# Redesigning a minibinder for translation initiation factor 2 subunit beta

Our target is translation initiation factor 2 subunit beta from Candidatus Woesearchaeota archaeon.

Target sequence: MAFKHKYEDMLKKAYKQLPEVEATDSRFEIPKVHGRLQGNRTIITNFNQIASYLRRDESHFLKFMVRELATTCEVNNGAATFVGKHSPSVLNTKIEKYVKEFVLCKQCGKPDTELIVEKDDTFKRCEACGSKVSIRSIK

Starting binder: SKRKLRKYIKLYNKIAAGFKDFMREVKASGPKDPEARADYMKIRRMGKVLLRRLHRLIVLLMQ

In silico complex, binder last:
């Protein structure tokens, strides 16, 4: 069918024009936390941008961070304000943990994954290799 | 680089529009035979992966 070849050719042309799109996992560069302390609170100003880069729901990412930091959080205008003083080093380490568990494919290591909720189960599906594995849900 | 960002956004929009049209045609007139349909699903995956990677490049250039 002509529409199959039309789109496939468009994709092939794009991949040839942009070899950086074919880059290895080493080009998956998680944005570092951009934040400041304000009293007994830690503000991550680029929280929404990090979630967007990871292609994950902000709420899912937020629930993870809240649990990992054992605290509470408020999100306004893409910025997350956590109760407590949390260093950028600690925050970036927790984000790396999130990525390893929920974003990277365990089969091929690539970040071309999505989370799928089927009834009460959560799965991580890799579009690069086709892997689909059950993962824990965050409550 | 503003020029590189504009290039990636333009390409993203082109590929995304093509993806939407492709999926519409697969739904309307795509094959039912599993072997033939698998070829279409492979192209779908290629498109999704490209869009994800372009989006990530765009986010990096915007920060």
């Amino acid at each position: 069918m002509a529409f199959k070849h039309k789109y496939e050719d468009m994709l092939k042309k794009a991949y040839k024009q942009l070899p950086e799109v074919e880059a290895t996992d080493s080009r998956f560069e998680i944005p570092k936390v951009h934040g400041r302390l304000q009293g007994n609170r830690t503000i991550i100003t680029n929280f929404n941008q990090i979630a967007s880069y990871l292609r994950r729901d902000e709420s899912h990412f937020l629930k993870f961070m809240v649990r990992e930091l054992a605290t509470t959080c408020e999100v306004n205008n893409g910025a997350a304000t956590f109760v407590g003083k949390h260093s950028p080093s600690v925050l970036n380490t927790k984000i790396e943990k999130y990525v390893k568990e929920f974003v990277l494919c365990k089969q091929c290591g690539k970040p071309d994954t999505e989370l799928i909720v089927e009834k009460d189960d959560t799965f991580k599906r890799c579009e690069a290799c086709g892997s689909k594995v059950s993962i824990r849900s965050i409550k | 680089s503003k020029r590189k960002l504009r290039k990636y956004i333009k390409l993203y929009n082109k590929i995304a529009a093509g993806f939407k049209d492709f999926m519409r045609e697969v739904k309307a007139s795509g094959p039912k035979d599993p072997e033939a349909r698998a070829d279409y699903m492979k192209i779908r995956r290629m498109g999704k992966v490209l869009l994800r990677r372009l989006h990530r490049l765009i986010v990096l250039l915007m920060q």

All the structures and binding outcomes here come from computation, not measurement.

## 1. Y40A

We begin on the binder's second helix, where Y40 rests against target F3 and K4, and cut it back to alanine. The mutation is predicted to be neutral, so we keep the starting design. A40 still touches F3, and binder P31 and D39 now reach it too, which may offset the missing ring.

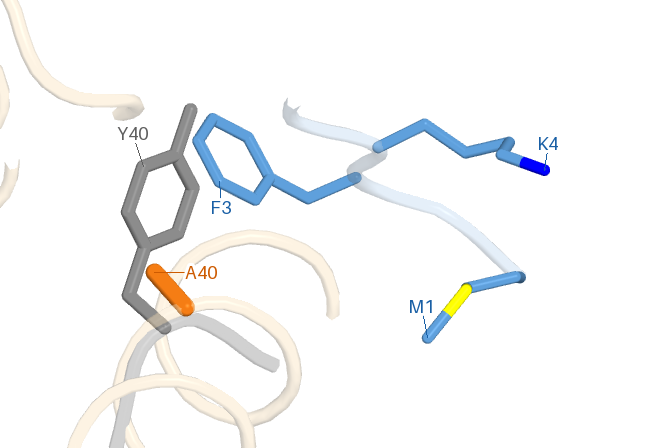
Y40A, with the old side chain in gray, the new one in orange, and target M1, F3 and K4 in blue. Dashes in these pictures mark polar contacts in a single prediction; only those that persist from model to model count as bonds in the text.

## 2. R52M

Further along that helix, R52 forms a salt bridge with target E114 but also presses against target R55, another positive charge. What does methionine do here? It brings a large predicted gain, and this becomes the best design so far. M52 lies against target R55, D112, E114 and E127. Relieving the repulsion while keeping a long, flexible side chain probably outweighs the lost salt bridge.

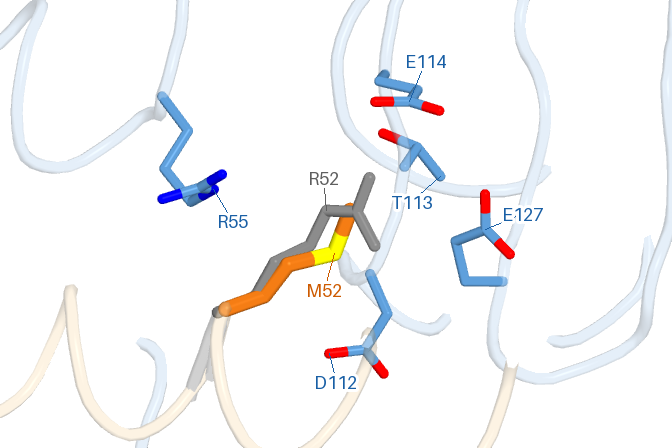
R52M among target R55, D112, T113, E114 and E127.

## 3. F19Y

Carrying R52M forward, we add a hydroxyl to F19 on the first helix, which meets target Y7 through packing and a backbone hydrogen bond. The mutation is predicted to be tolerated, but is not kept. Tyrosine makes the same contacts, so its hydroxyl seems to add nothing.

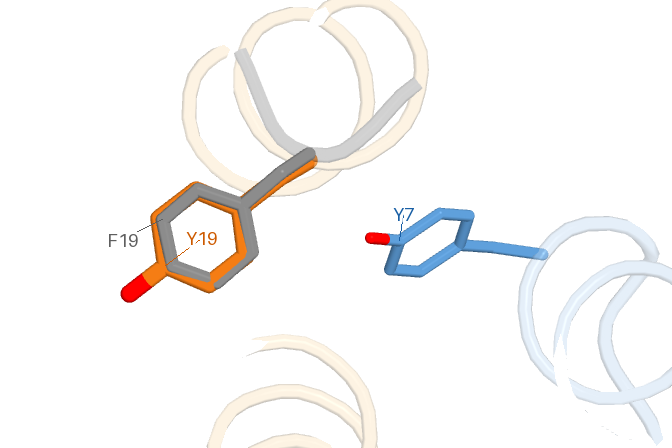
F19Y beside target Y7.

## 4. K14R

On the same helix, K14 leans on target M10, and we try arginine. The predicted effect is neutral, and lysine stays. Arginine only grazes M10, suggesting that this contact contributes little.

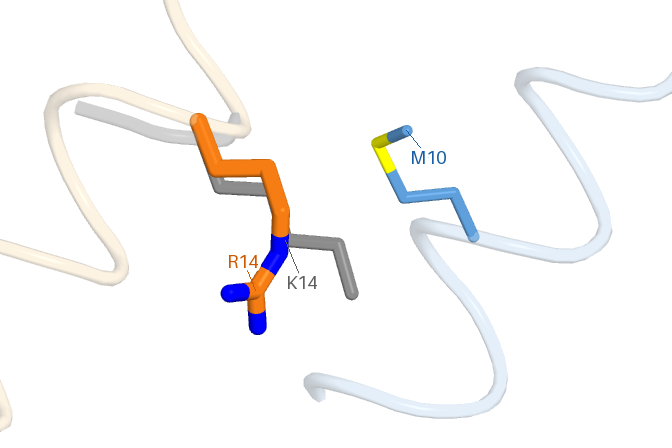
K14R near target M10.

## 5. V49W

Back on the second helix, V49 sits against target D112 and E127, and we enlarge it to tryptophan. This is predicted to be severely damaging, so we keep valine. W49 reaches target Y15 and A128 and hydrogen-bonds to D112, but leaves E127, while binder F22 and E25 lose target H5. Perhaps the bulky ring fits only by shifting the whole binder.

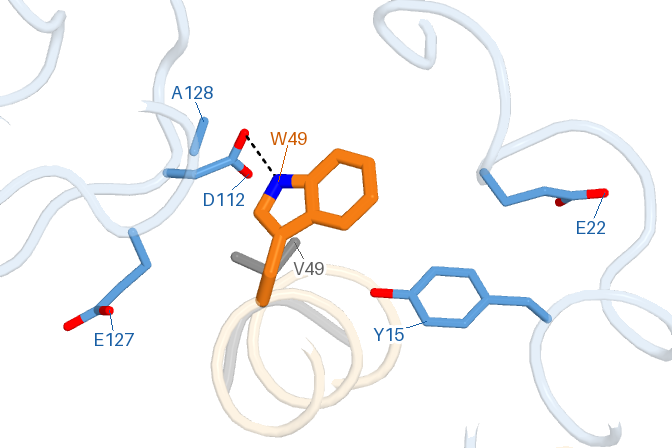
V49W with target Y15, E22, D112, E127 and A128.

## 6. H55W

Now we put tryptophan in place of H55, a second-helix residue that touches and hydrogen-bonds to target R55. It is predicted to be tolerated, without displacing the best design so far. The new ring stays against R55 and bonds to target S52 instead, while binder R56 trades two backbone hydrogen bonds for a salt bridge to target D112. These exchanges may roughly cancel.

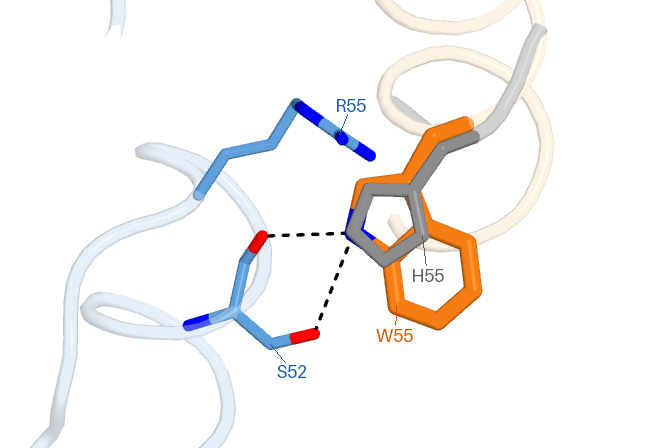
H55W alongside target S52 and R55.

## 7. R45N

Next, asparagine replaces R45, which lies against target E127 from the second helix. We see neither a predicted gain nor a loss, and arginine remains. The shorter side chain hardly reaches E127, so that contact appears dispensable.

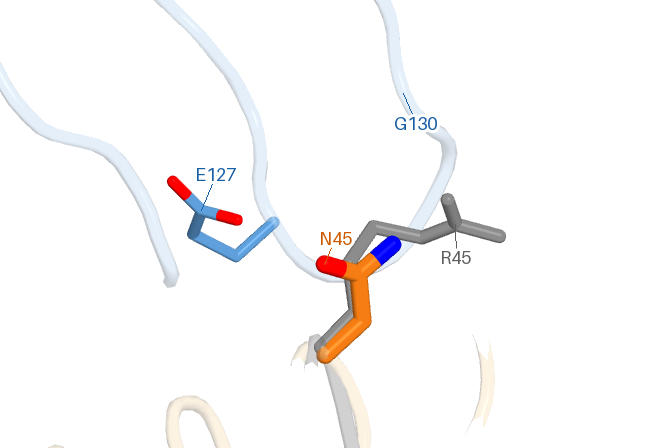
R45N near target E127 and G130.

## 8. R53L

Two turns on, R53 touches target V21, hydrogen-bonds to its backbone and forms a salt bridge with target D112, although the target's positive K110 is close. We substitute leucine. The variant underperforms badly in silico and is dropped. Its placement on the target is too uncertain for us to read new contacts. Leucine can supply neither of arginine's polar interactions, which is a plausible cause.

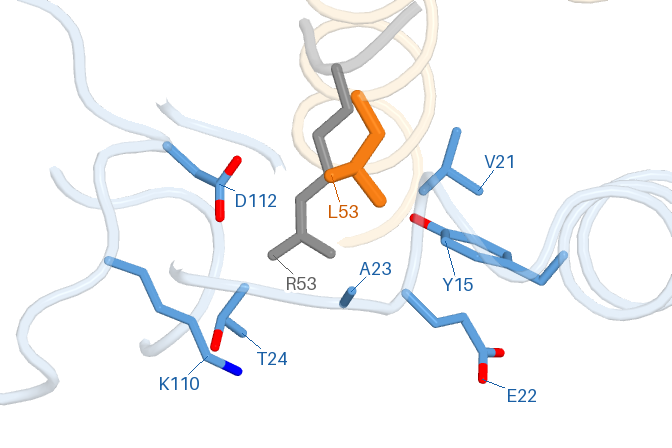
R53L laid onto the earlier design's pose, with target residues including V21, K110 and D112.

## 9. R44Q/R53K/L57M

Here three second-helix residues change together. R44 pairs with target E127 near target R125, R53 holds target V21 and D112, and L57 just brushes target E20 and V21. The combination is predicted to be deleterious, and we leave it behind. Q44 and M57 find no steady partner, while K53 touches target V21 and S26 without arginine's hydrogen bond or salt bridge. That loss would fit the leucine result, but we cannot single out one mutation.

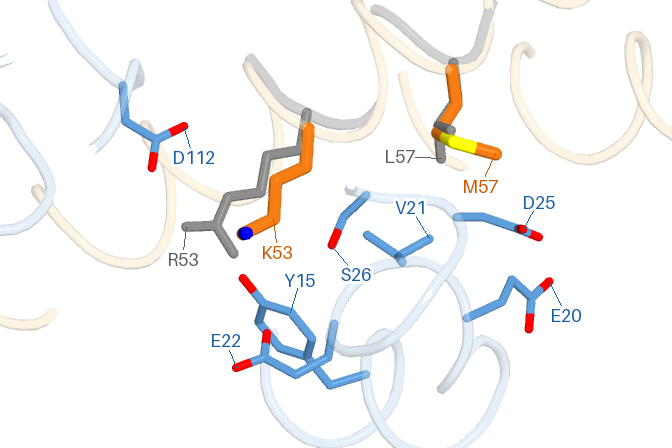
R53K and L57M, with target residues including E20, V21, S26 and D112.

## 10. K14L/R24A/L60A

This variant spans both helices. On the first, K14 touches target M10 and R24 has no consistent contact; on the second, L60 rests on target Y53. The set is predicted to be neutral and is not adopted. L14 keeps the contact with M10, whereas A60 almost loses Y53. Either that packing matters little or the other mutations compensate.

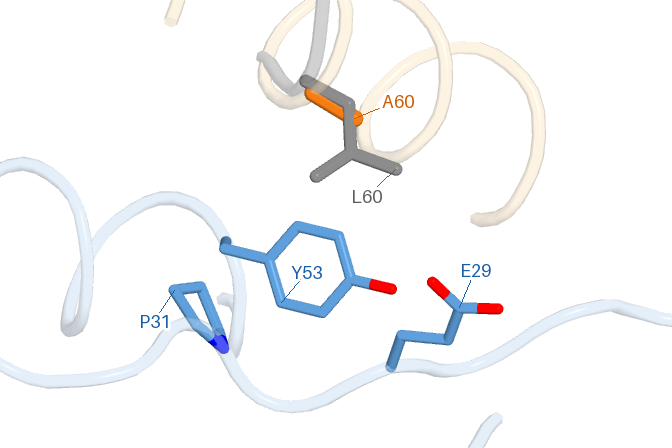
L60A with target E29, P31 and Y53.

## 11. F22I

On the first helix, F22 nestles against target H5 and Y7, and we exchange it for isoleucine. The result is a predicted loss, so phenylalanine stays. I22 touches target F3 and Y7, while binder F19 stops packing against Y7 and binder E25 lets go of H5. The contacts alone do not settle the cause, but isoleucine branches close to the backbone and may sit awkwardly at this point in the helix.

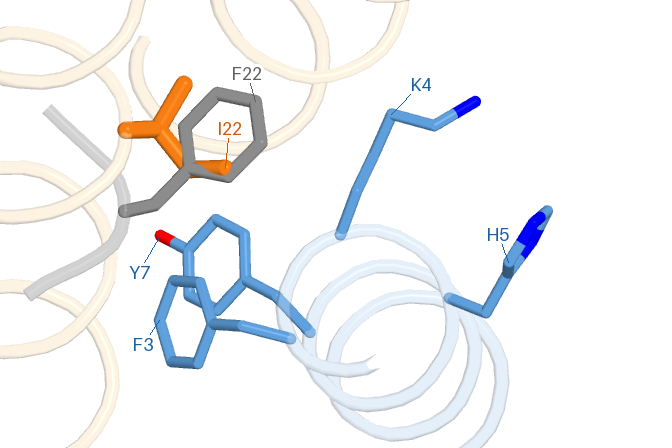
F22I among target F3, K4, H5 and Y7.

## 12. I15V

Also on the first helix, I15 contacts target M10 and L11 and shares a backbone hydrogen bond with target Y7. Shortening it to valine is predicted to be tolerated, though we do not keep it. The packing disappears but the bond survives, and new contacts elsewhere, including binder L50 with target L18, may make up the difference.

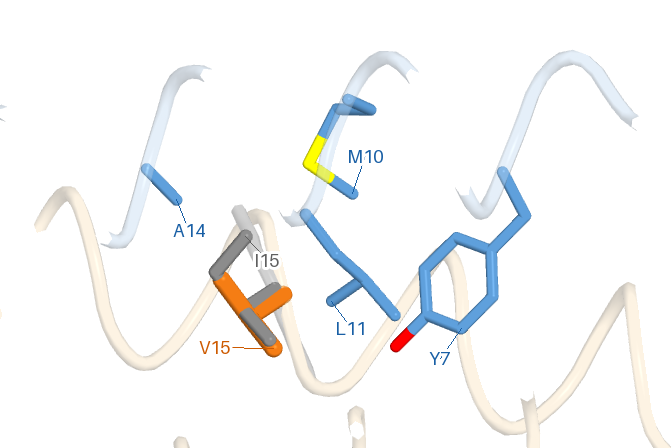
I15V with target Y7, M10, L11 and A14.

## 13. E25I

Toward the end of that helix, E25 touches and hydrogen-bonds to target H5, and we try isoleucine. The predicted effect is neutral, so glutamate remains. I25 settles against target F3, and binder F22 also moves from H5 to F3. Holding H5 therefore seems optional.

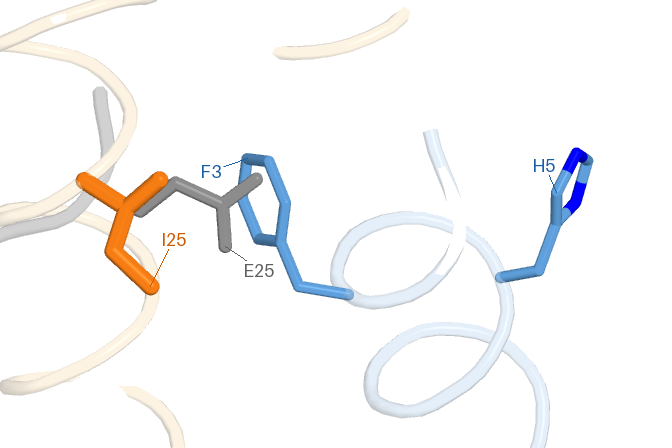
E25I beside target F3 and H5.

## 14. K48R

In the best design so far, K48 on the second helix forms a salt bridge with target E114 and touches target E127. Arginine here is predicted to be neutral and is not carried forward. It preserves both contacts and comes near the positive target R55, apparently offering nothing over lysine.

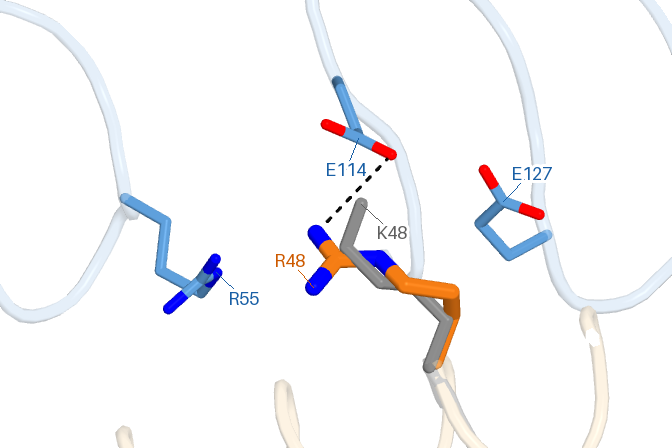
K48R with target R55, E114 and E127.

## 15. D21R/F22L/M41E

Now we change F22, which sits against target H5 and Y7, along with its neighbor D21 and second-helix M41, neither of which steadily touches the target. The combination is predicted to be beneficial and becomes the best design so far. R21 reaches target F3, L22 lies against target K4 and Y7, and E41 has no regular partner.

Notice that the H5 contacts and binder F19's packing vanish just as they did with F22I, so those losses hardly explain that earlier result. Leucine may suit the helix better than isoleucine, or R21 may add useful packing, but the credit belongs to the three mutations together.

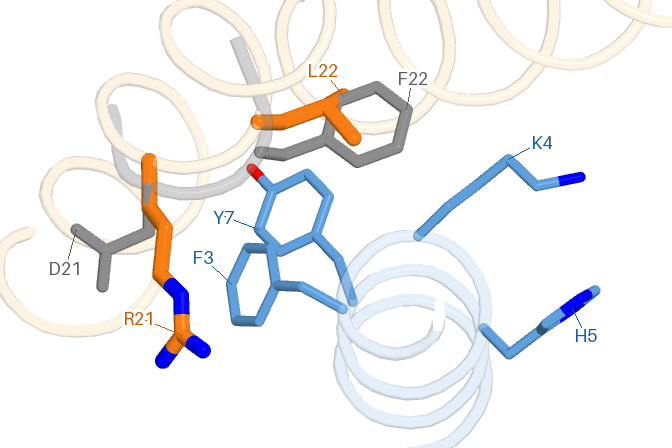
F22L and D21R with target F3, K4, H5 and Y7.

## 16. K14L/D39E/K42R

Building on that design, we change K14, which touches target M10, and two second-helix residues: D39, which pairs with target K4, and K42, which only skims target E8. The variant is predicted to be neutral and is not kept. L14 still meets M10. R42 gains a salt bridge to E8, but E39 gives up the one to K4 and approaches the negative E8, so the charge effects may cancel.

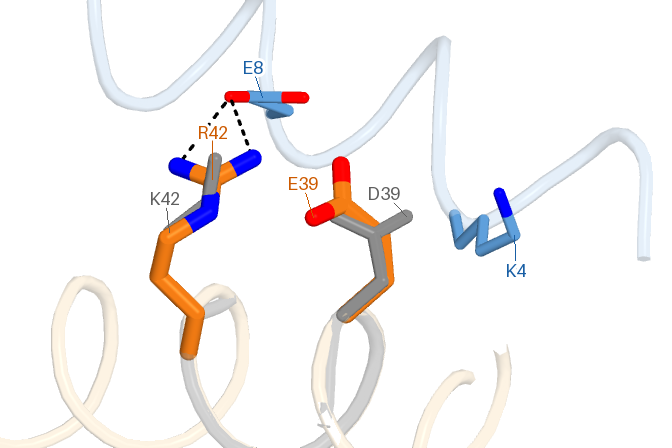
D39E and K42R near target K4 and E8.

## What this target wants from a binder

The best design overall carries D21R/F22L/M41E/R52M. It far outperforms the starting design in silico, and its interface is predicted with confidence.

Final binder: SKRKLRKYIKLYNKIAAGFKRLMREVKASGPKDPEARADYEKIRRMGKVLLMRLHRLIVLLMQ

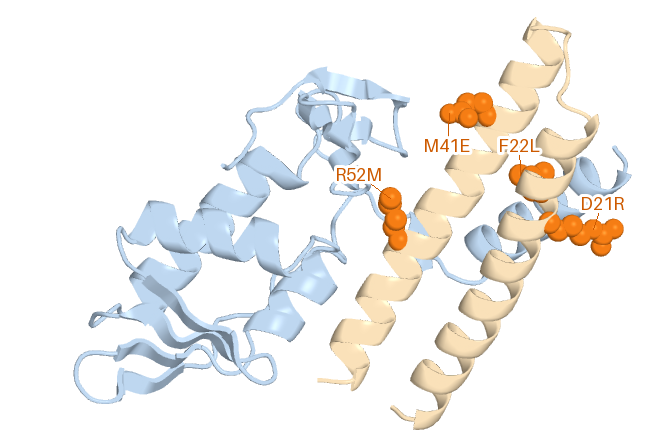
The whole final complex, with the target in pale blue, the binder in pale orange and the mutated side chains as orange spheres.

So what do the predictions favor? The clearest lessons come from the binder's second helix, around target R55, D112 and E127. They favor uncharged, flexible methionine at 52, compact valine at 49, and arginine at 53, where it reaches both D112 and the target backbone. Binder R56 also bonds to the target backbone, and binder M46 and L50 cover target Y15, though no variant tests these three.

The first helix lays mostly nonpolar side chains against target Y7, L11 and L18. Here the predictions favor leucine at binder position 22, at least together with R21 and E41. Binder positions 14, 15, 19, 25, 40, 45, 48 and 55 each tolerate the single mutation tried.

Finally, the predictions argue against a positive charge at 52, a bulky ring at 49, isoleucine at 22, and giving up arginine's polar contacts at 53.